The binding site on the DUF6265 domain-containing protein from Flavobacteriales posed a problem of mixed chemistry. Its strands presented nonpolar side chains alongside lysine and glutamate, while its loops carried aromatic, polar and charged groups. A binder had to cover the greasy surface without depriving the polar groups of partners.

The target sequence was: MITSCEHKPSLNNYSWMLGDWEFPGKDTLTFETWDRISDTLFEGYNFKVHDSDTMIKEHLWLESRDGKIILSAKVFGHNEDRRIFFDLALKNLKVARFENHNHDFPTVIEYHKTGHHYMEVKVKNEEYGLPPIIMQKLNEKGELE

The starting minibinder, 63 residues long, was: MKISLKSYEDLQEIVESVASEIDDISEAVEQVKDILESRADPDGEVFLSPLVELALEQILEEQ

All structures and outcomes were computed predictions, untested by experiment. Each round made one mutation in the binder and compared the result with the parent sequence, the best design up to that point.

The first round introduced L51S in helix 3, and the variant was superior by the score. The leucine had packed against target F23, V121 and V123, whereas serine only grazed these and I133. Binder V52 gained contact with target V123, and binder L54 lost target T30. The smaller side chain may have let the helix settle differently, although the contacts did not clearly explain the gain. S51 was carried forward.

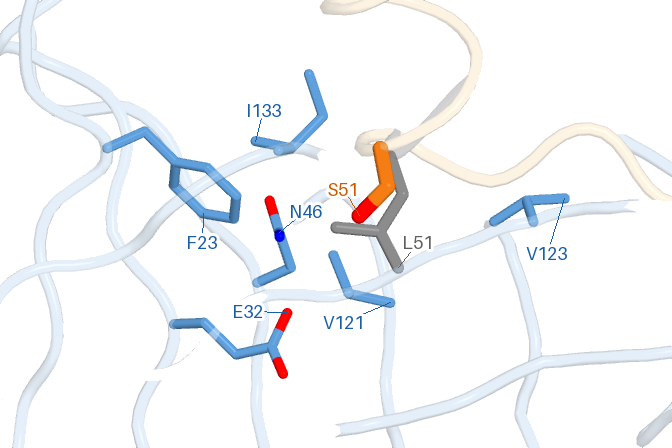
L51S near target F23, V121, V123 and I133, with the old side chain in gray, the new one in orange and target residues in blue. Each close-up shows one of several predicted models, with close polar atoms joined by dashes; the description keeps to bonds found in a majority of the models.

E37D, in helix 2, left the score essentially unchanged. The glutamate had only brushed target H78, while the shorter aspartate packed against it and formed a hydrogen bond. Binder L48 also reached H78, and the backbone of binder L5 bonded to target N125. These additions brought no net advantage, and the parent sequence was retained.

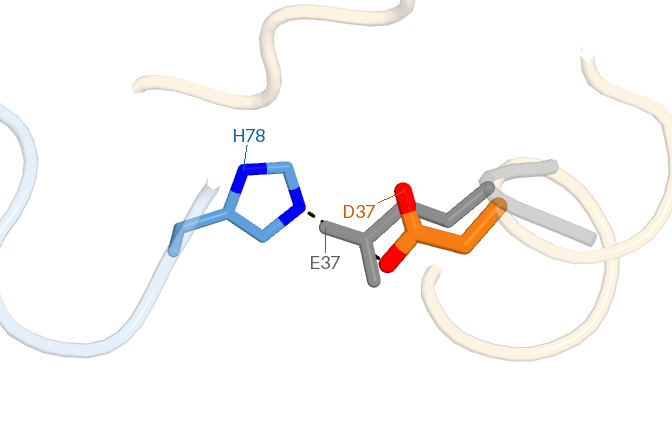
E37D beside target H78.

The loop mutation S49F was expected to reduce affinity greatly. Serine had lain in light contact with target E58, V75 and V123, and with phenylalanine the binder could not be placed with confidence. The ring was plausibly too large for this position.

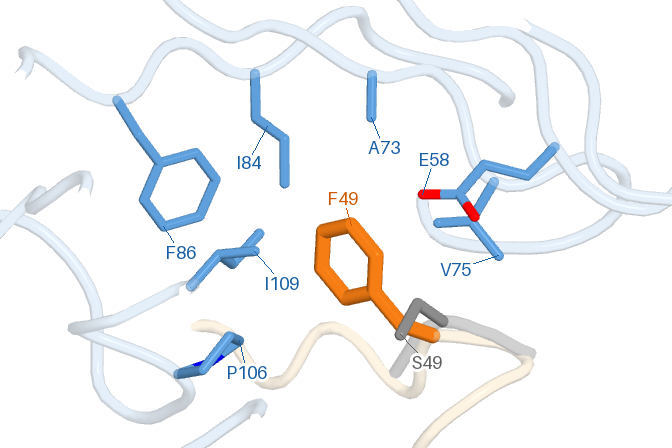
S49F among target E58, V75, I84, F86, P106 and I109.

With L11I, in helix 1, predicted affinity stayed about level. Leucine had scarcely reached target L130, whereas its branched isomer packed against both L130 and F105. Binder L5 gained a backbone hydrogen bond to target N125, and binder L54 recovered target T30. The extra contacts yielded no evident benefit, so L11 remained.

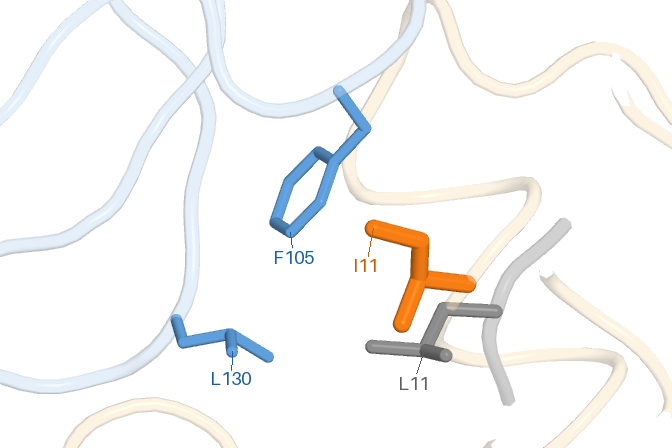
L11I with target F105 and L130.

F47H, a loop mutation, proved far inferior by the score. The phenylalanine had packed against target A73, V75, I84, F86 and P106 while its backbone hydrogen-bonded to that of target F105. No reliable binding mode emerged with histidine, whose smaller, polar ring was probably a poor match for this hydrophobic patch.

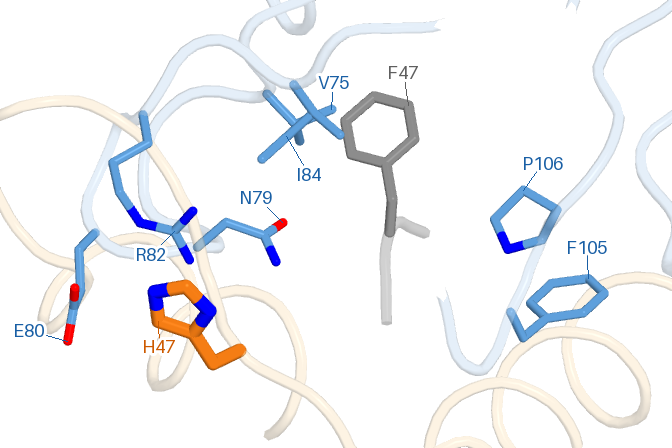
F47H, superimposed on the earlier design's pose, near target V75, N79, I84, F105 and P106.

S26D, in helix 2, made no appreciable difference to the score. Neither serine nor aspartate held a persistent contact with the target, so the added charge presumably lay outside the interface. The mutation was not kept.

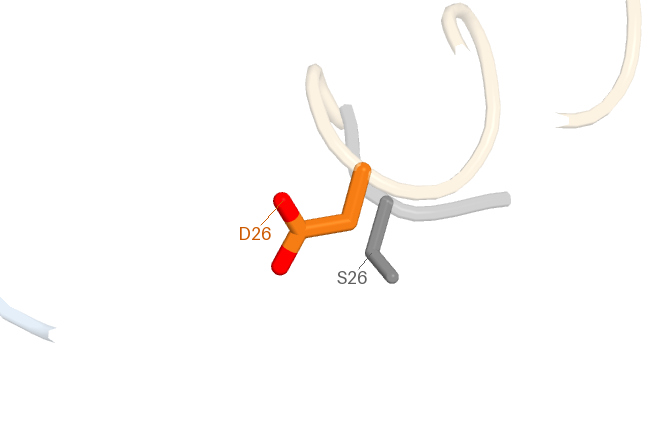
S26D, with no target residue close enough to be drawn.

For the loop mutation A40M, a large reduction in affinity was expected. Alanine had made only glancing contact with target D104, and the methionine variant gave no dependable complex. There may have been little room for a longer side chain beside this target loop.

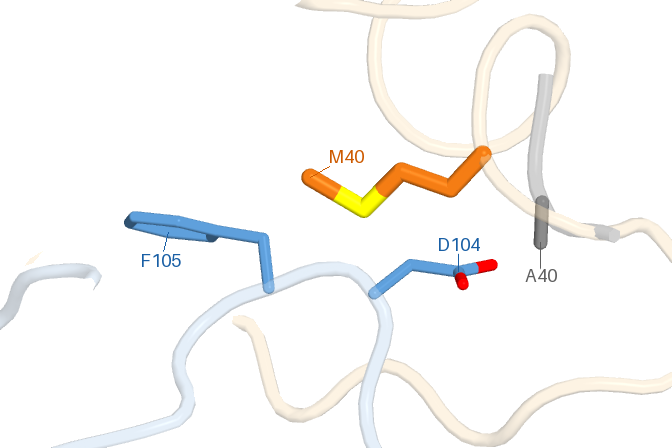
A40M, superimposed on the earlier design's pose, beside target D104 and F105.

F47W was inferior by the score. Tryptophan kept the backbone bond to target F105 and the packing on V75 and I84, but exchanged A73, F86 and P106 for K74 and N79. Binder V46 also lost its backbone bond to target N79, and binder L48 its packing on F105. The larger ring apparently sat differently on the hydrophobic patch and disturbed its neighbours.

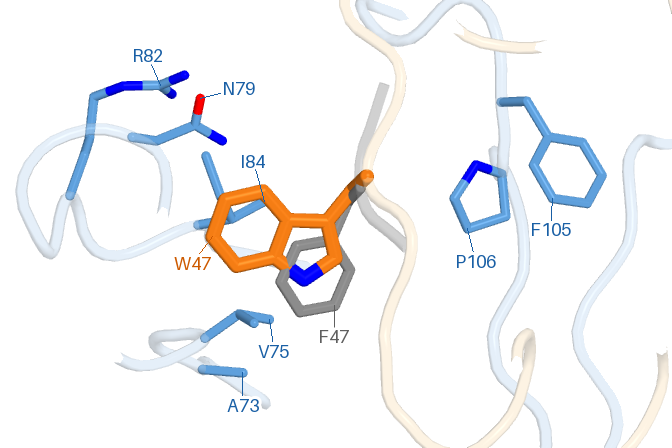
F47W among target A73, V75, N79, I84, F105 and P106.

The next round tested S7M, in the loop before helix 1, which was expected to reduce affinity sharply. Serine had just grazed target Y128, and with methionine the binder's placement became uncertain. So slight an original contact did not account for the loss.

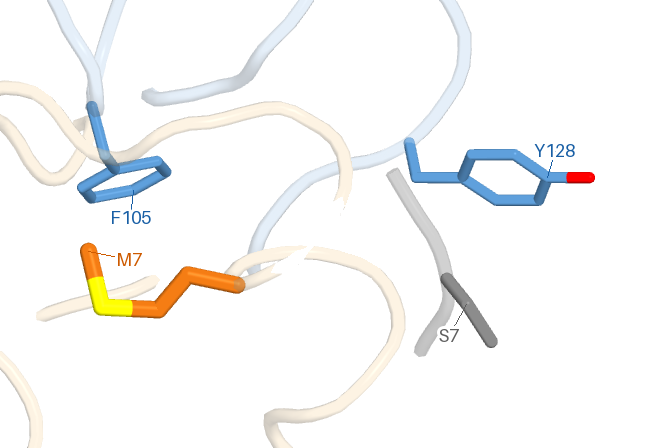
S7M, superimposed on the earlier design's pose, near target F105 and Y128.

By the score, A40L was far inferior to the parent sequence. Alanine's light touch on target D104 again gave way to a complex that could not be modelled reliably. Since both a flexible and a branched side chain had this effect, added bulk was the likeliest cause.

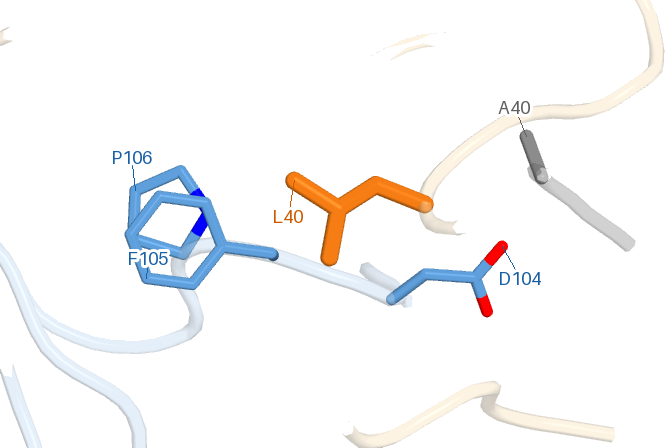
A40L, superimposed on the earlier design's pose, beside target D104, F105 and P106.

L5M, in the N-terminal loop, was expected to reduce affinity substantially. Leucine had packed against target F105, whereas methionine left the binder without a trustworthy position. Both residues are hydrophobic and similar in size, so leucine's branched, less flexible shape may have mattered.

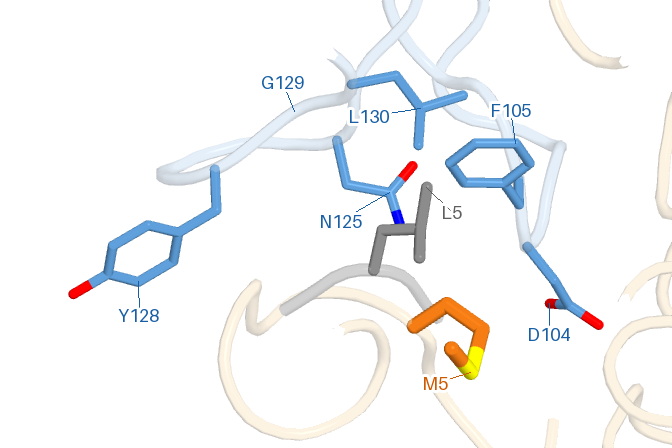
L5M near target F105, N125, Y128 and L130.

L36M, in helix 2, was expected to enhance affinity. Leucine had made no lasting contact with the target, but methionine packed against target F105. Binder L11 also gained packing on target Y128, while binder L5 and E45 gained backbone hydrogen bonds to target N125 and D104, respectively. The longer reach of methionine probably helped enclose the F105 ring. M36 joined S51 in the parent sequence.

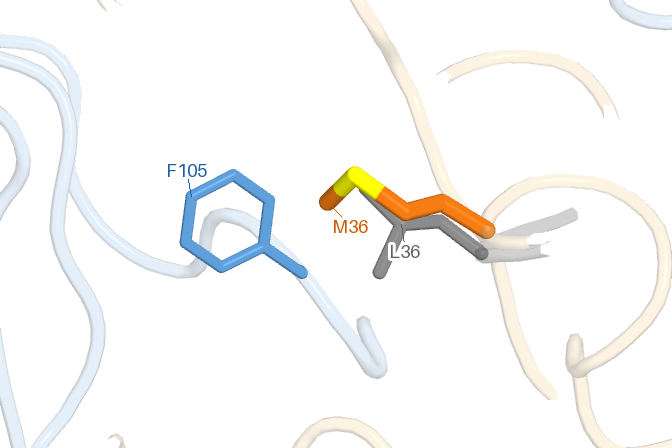
L36M beside target F105.

S49F was then repeated on this new parent sequence and was far inferior by the score. Where serine had skimmed target E58 and V75, phenylalanine packed against both, as well as I84, F86, P106 and I109. Binder F47 gained target N79, but binder D41 lost its packing on target D104, and binder E45 lost target I84 and H103. The new ring shared much of the surface used by F47, suggesting that it crowded the loop.

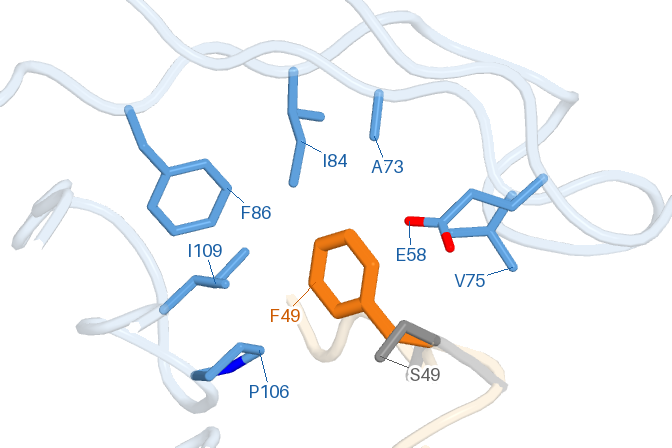
S49F on the updated parent sequence, among target E58, V75, I84, F86, P106 and I109.

A second test of F47H, now alongside M36, again pointed to a large reduction in predicted affinity. Histidine hydrogen-bonded to target E58 and kept A73, F86 and the backbone bond to F105, but gave up phenylalanine's packing on V75, I84 and I109. Binder V46 and L48 formed backbone bonds to target H78, while binder E45 lost its bond to target N79, one bond to D104 and its packing on I84. The new polar contacts apparently could not replace the hydrophobic fit.

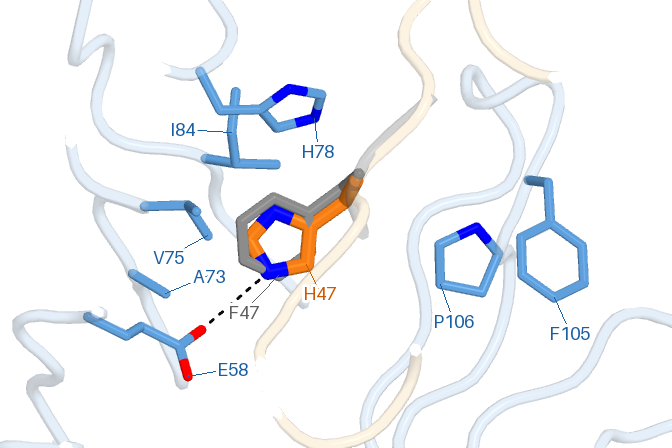
F47H on the updated parent sequence, near target E58, A73, V75, H78, I84 and F105.

F47Y was inferior by the score as well. Tyrosine hydrogen-bonded to target E58 and retained A73, V75 and the F105 backbone bond, but no longer packed on I84, F86 or I109. Binder D41 also lost its packing on target D104. The hydroxyl may have drawn the ring away from the nonpolar surface that phenylalanine covered, and F47 was retained.

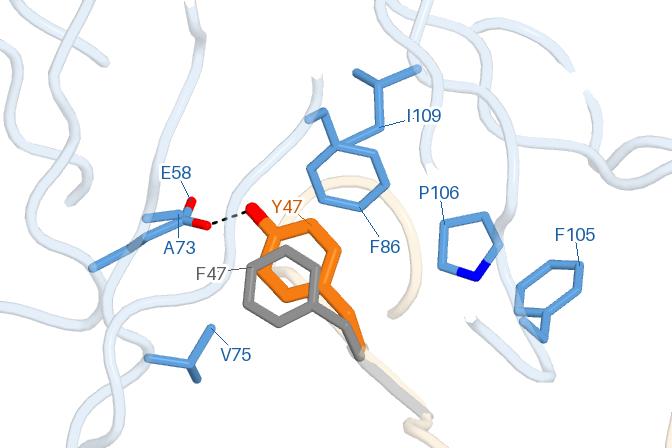
F47Y among target E58, A73, V75, F86, F105 and I109.

For A55S, in helix 3, affinity was expected to be enhanced. Alanine had packed against target L130 and I133. Serine kept the L130 contact, relinquished I133 and hydrogen-bonded to the backbone of target P131. Its hydroxyl probably helped by satisfying a backbone carbonyl with little added bulk, and S55 was kept.

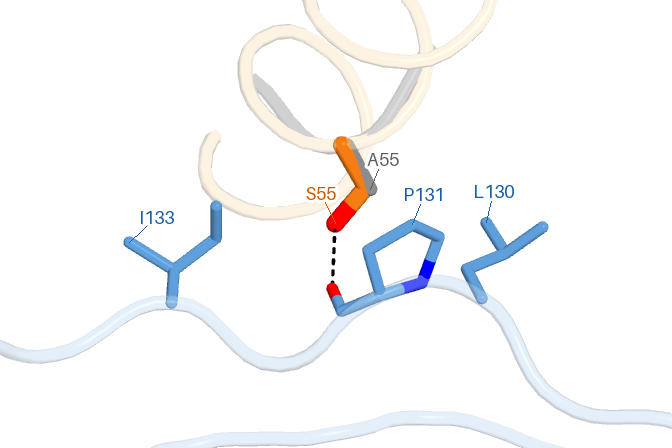
A55S beside target L130, P131 and I133.

The best design combined L36M, L51S and A55S. It was far superior to the starting design by the score, and its interface was predicted with confidence.

Its sequence was: MKISLKSYEDLQEIVESVASEIDDISEAVEQVKDIMESRADPDGEVFLSPSVELSLEQILEEQ

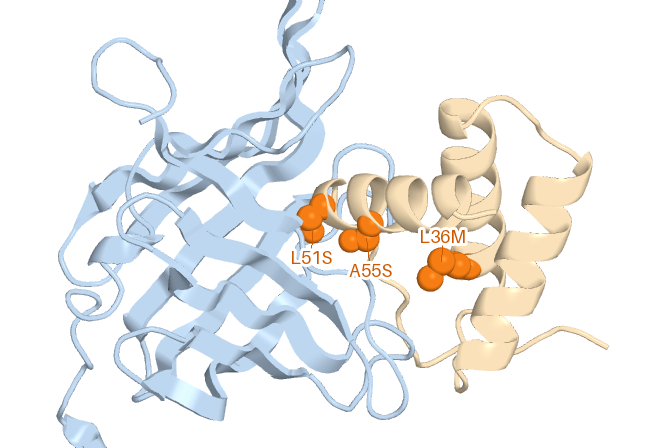
The final complex, with the target in pale blue, the binder in pale orange and the side chains that differ from the start as orange spheres.

Taken together, the predictions favored a binder anchored by its loop at positions 45–48. Phenylalanine at 47 covered target A73, V75, I84, F86 and I109 and paired with the F105 backbone, while binder E45 bonded to target N79 and formed a salt bridge with R82. Binder L5, M36 and L48 supplied hydrophobic side chains around target F105. In helix 3, serine was preferred to leucine at 51 and to alanine at 55, where it bonded to the target P131 backbone. Nonpolar V52, L54 and I59 of that helix covered target F23, V123, L130, P131 and I133, and its E53 paired with target K48 and K57, although these positions, like 45 and 48, were never varied. The predictions disfavored larger or more polar rings at 47, added bulk at 7, 40 and 49, and methionine at 5. Extra contacts alone were a poor guide, particularly when they came at the expense of the anchoring loop.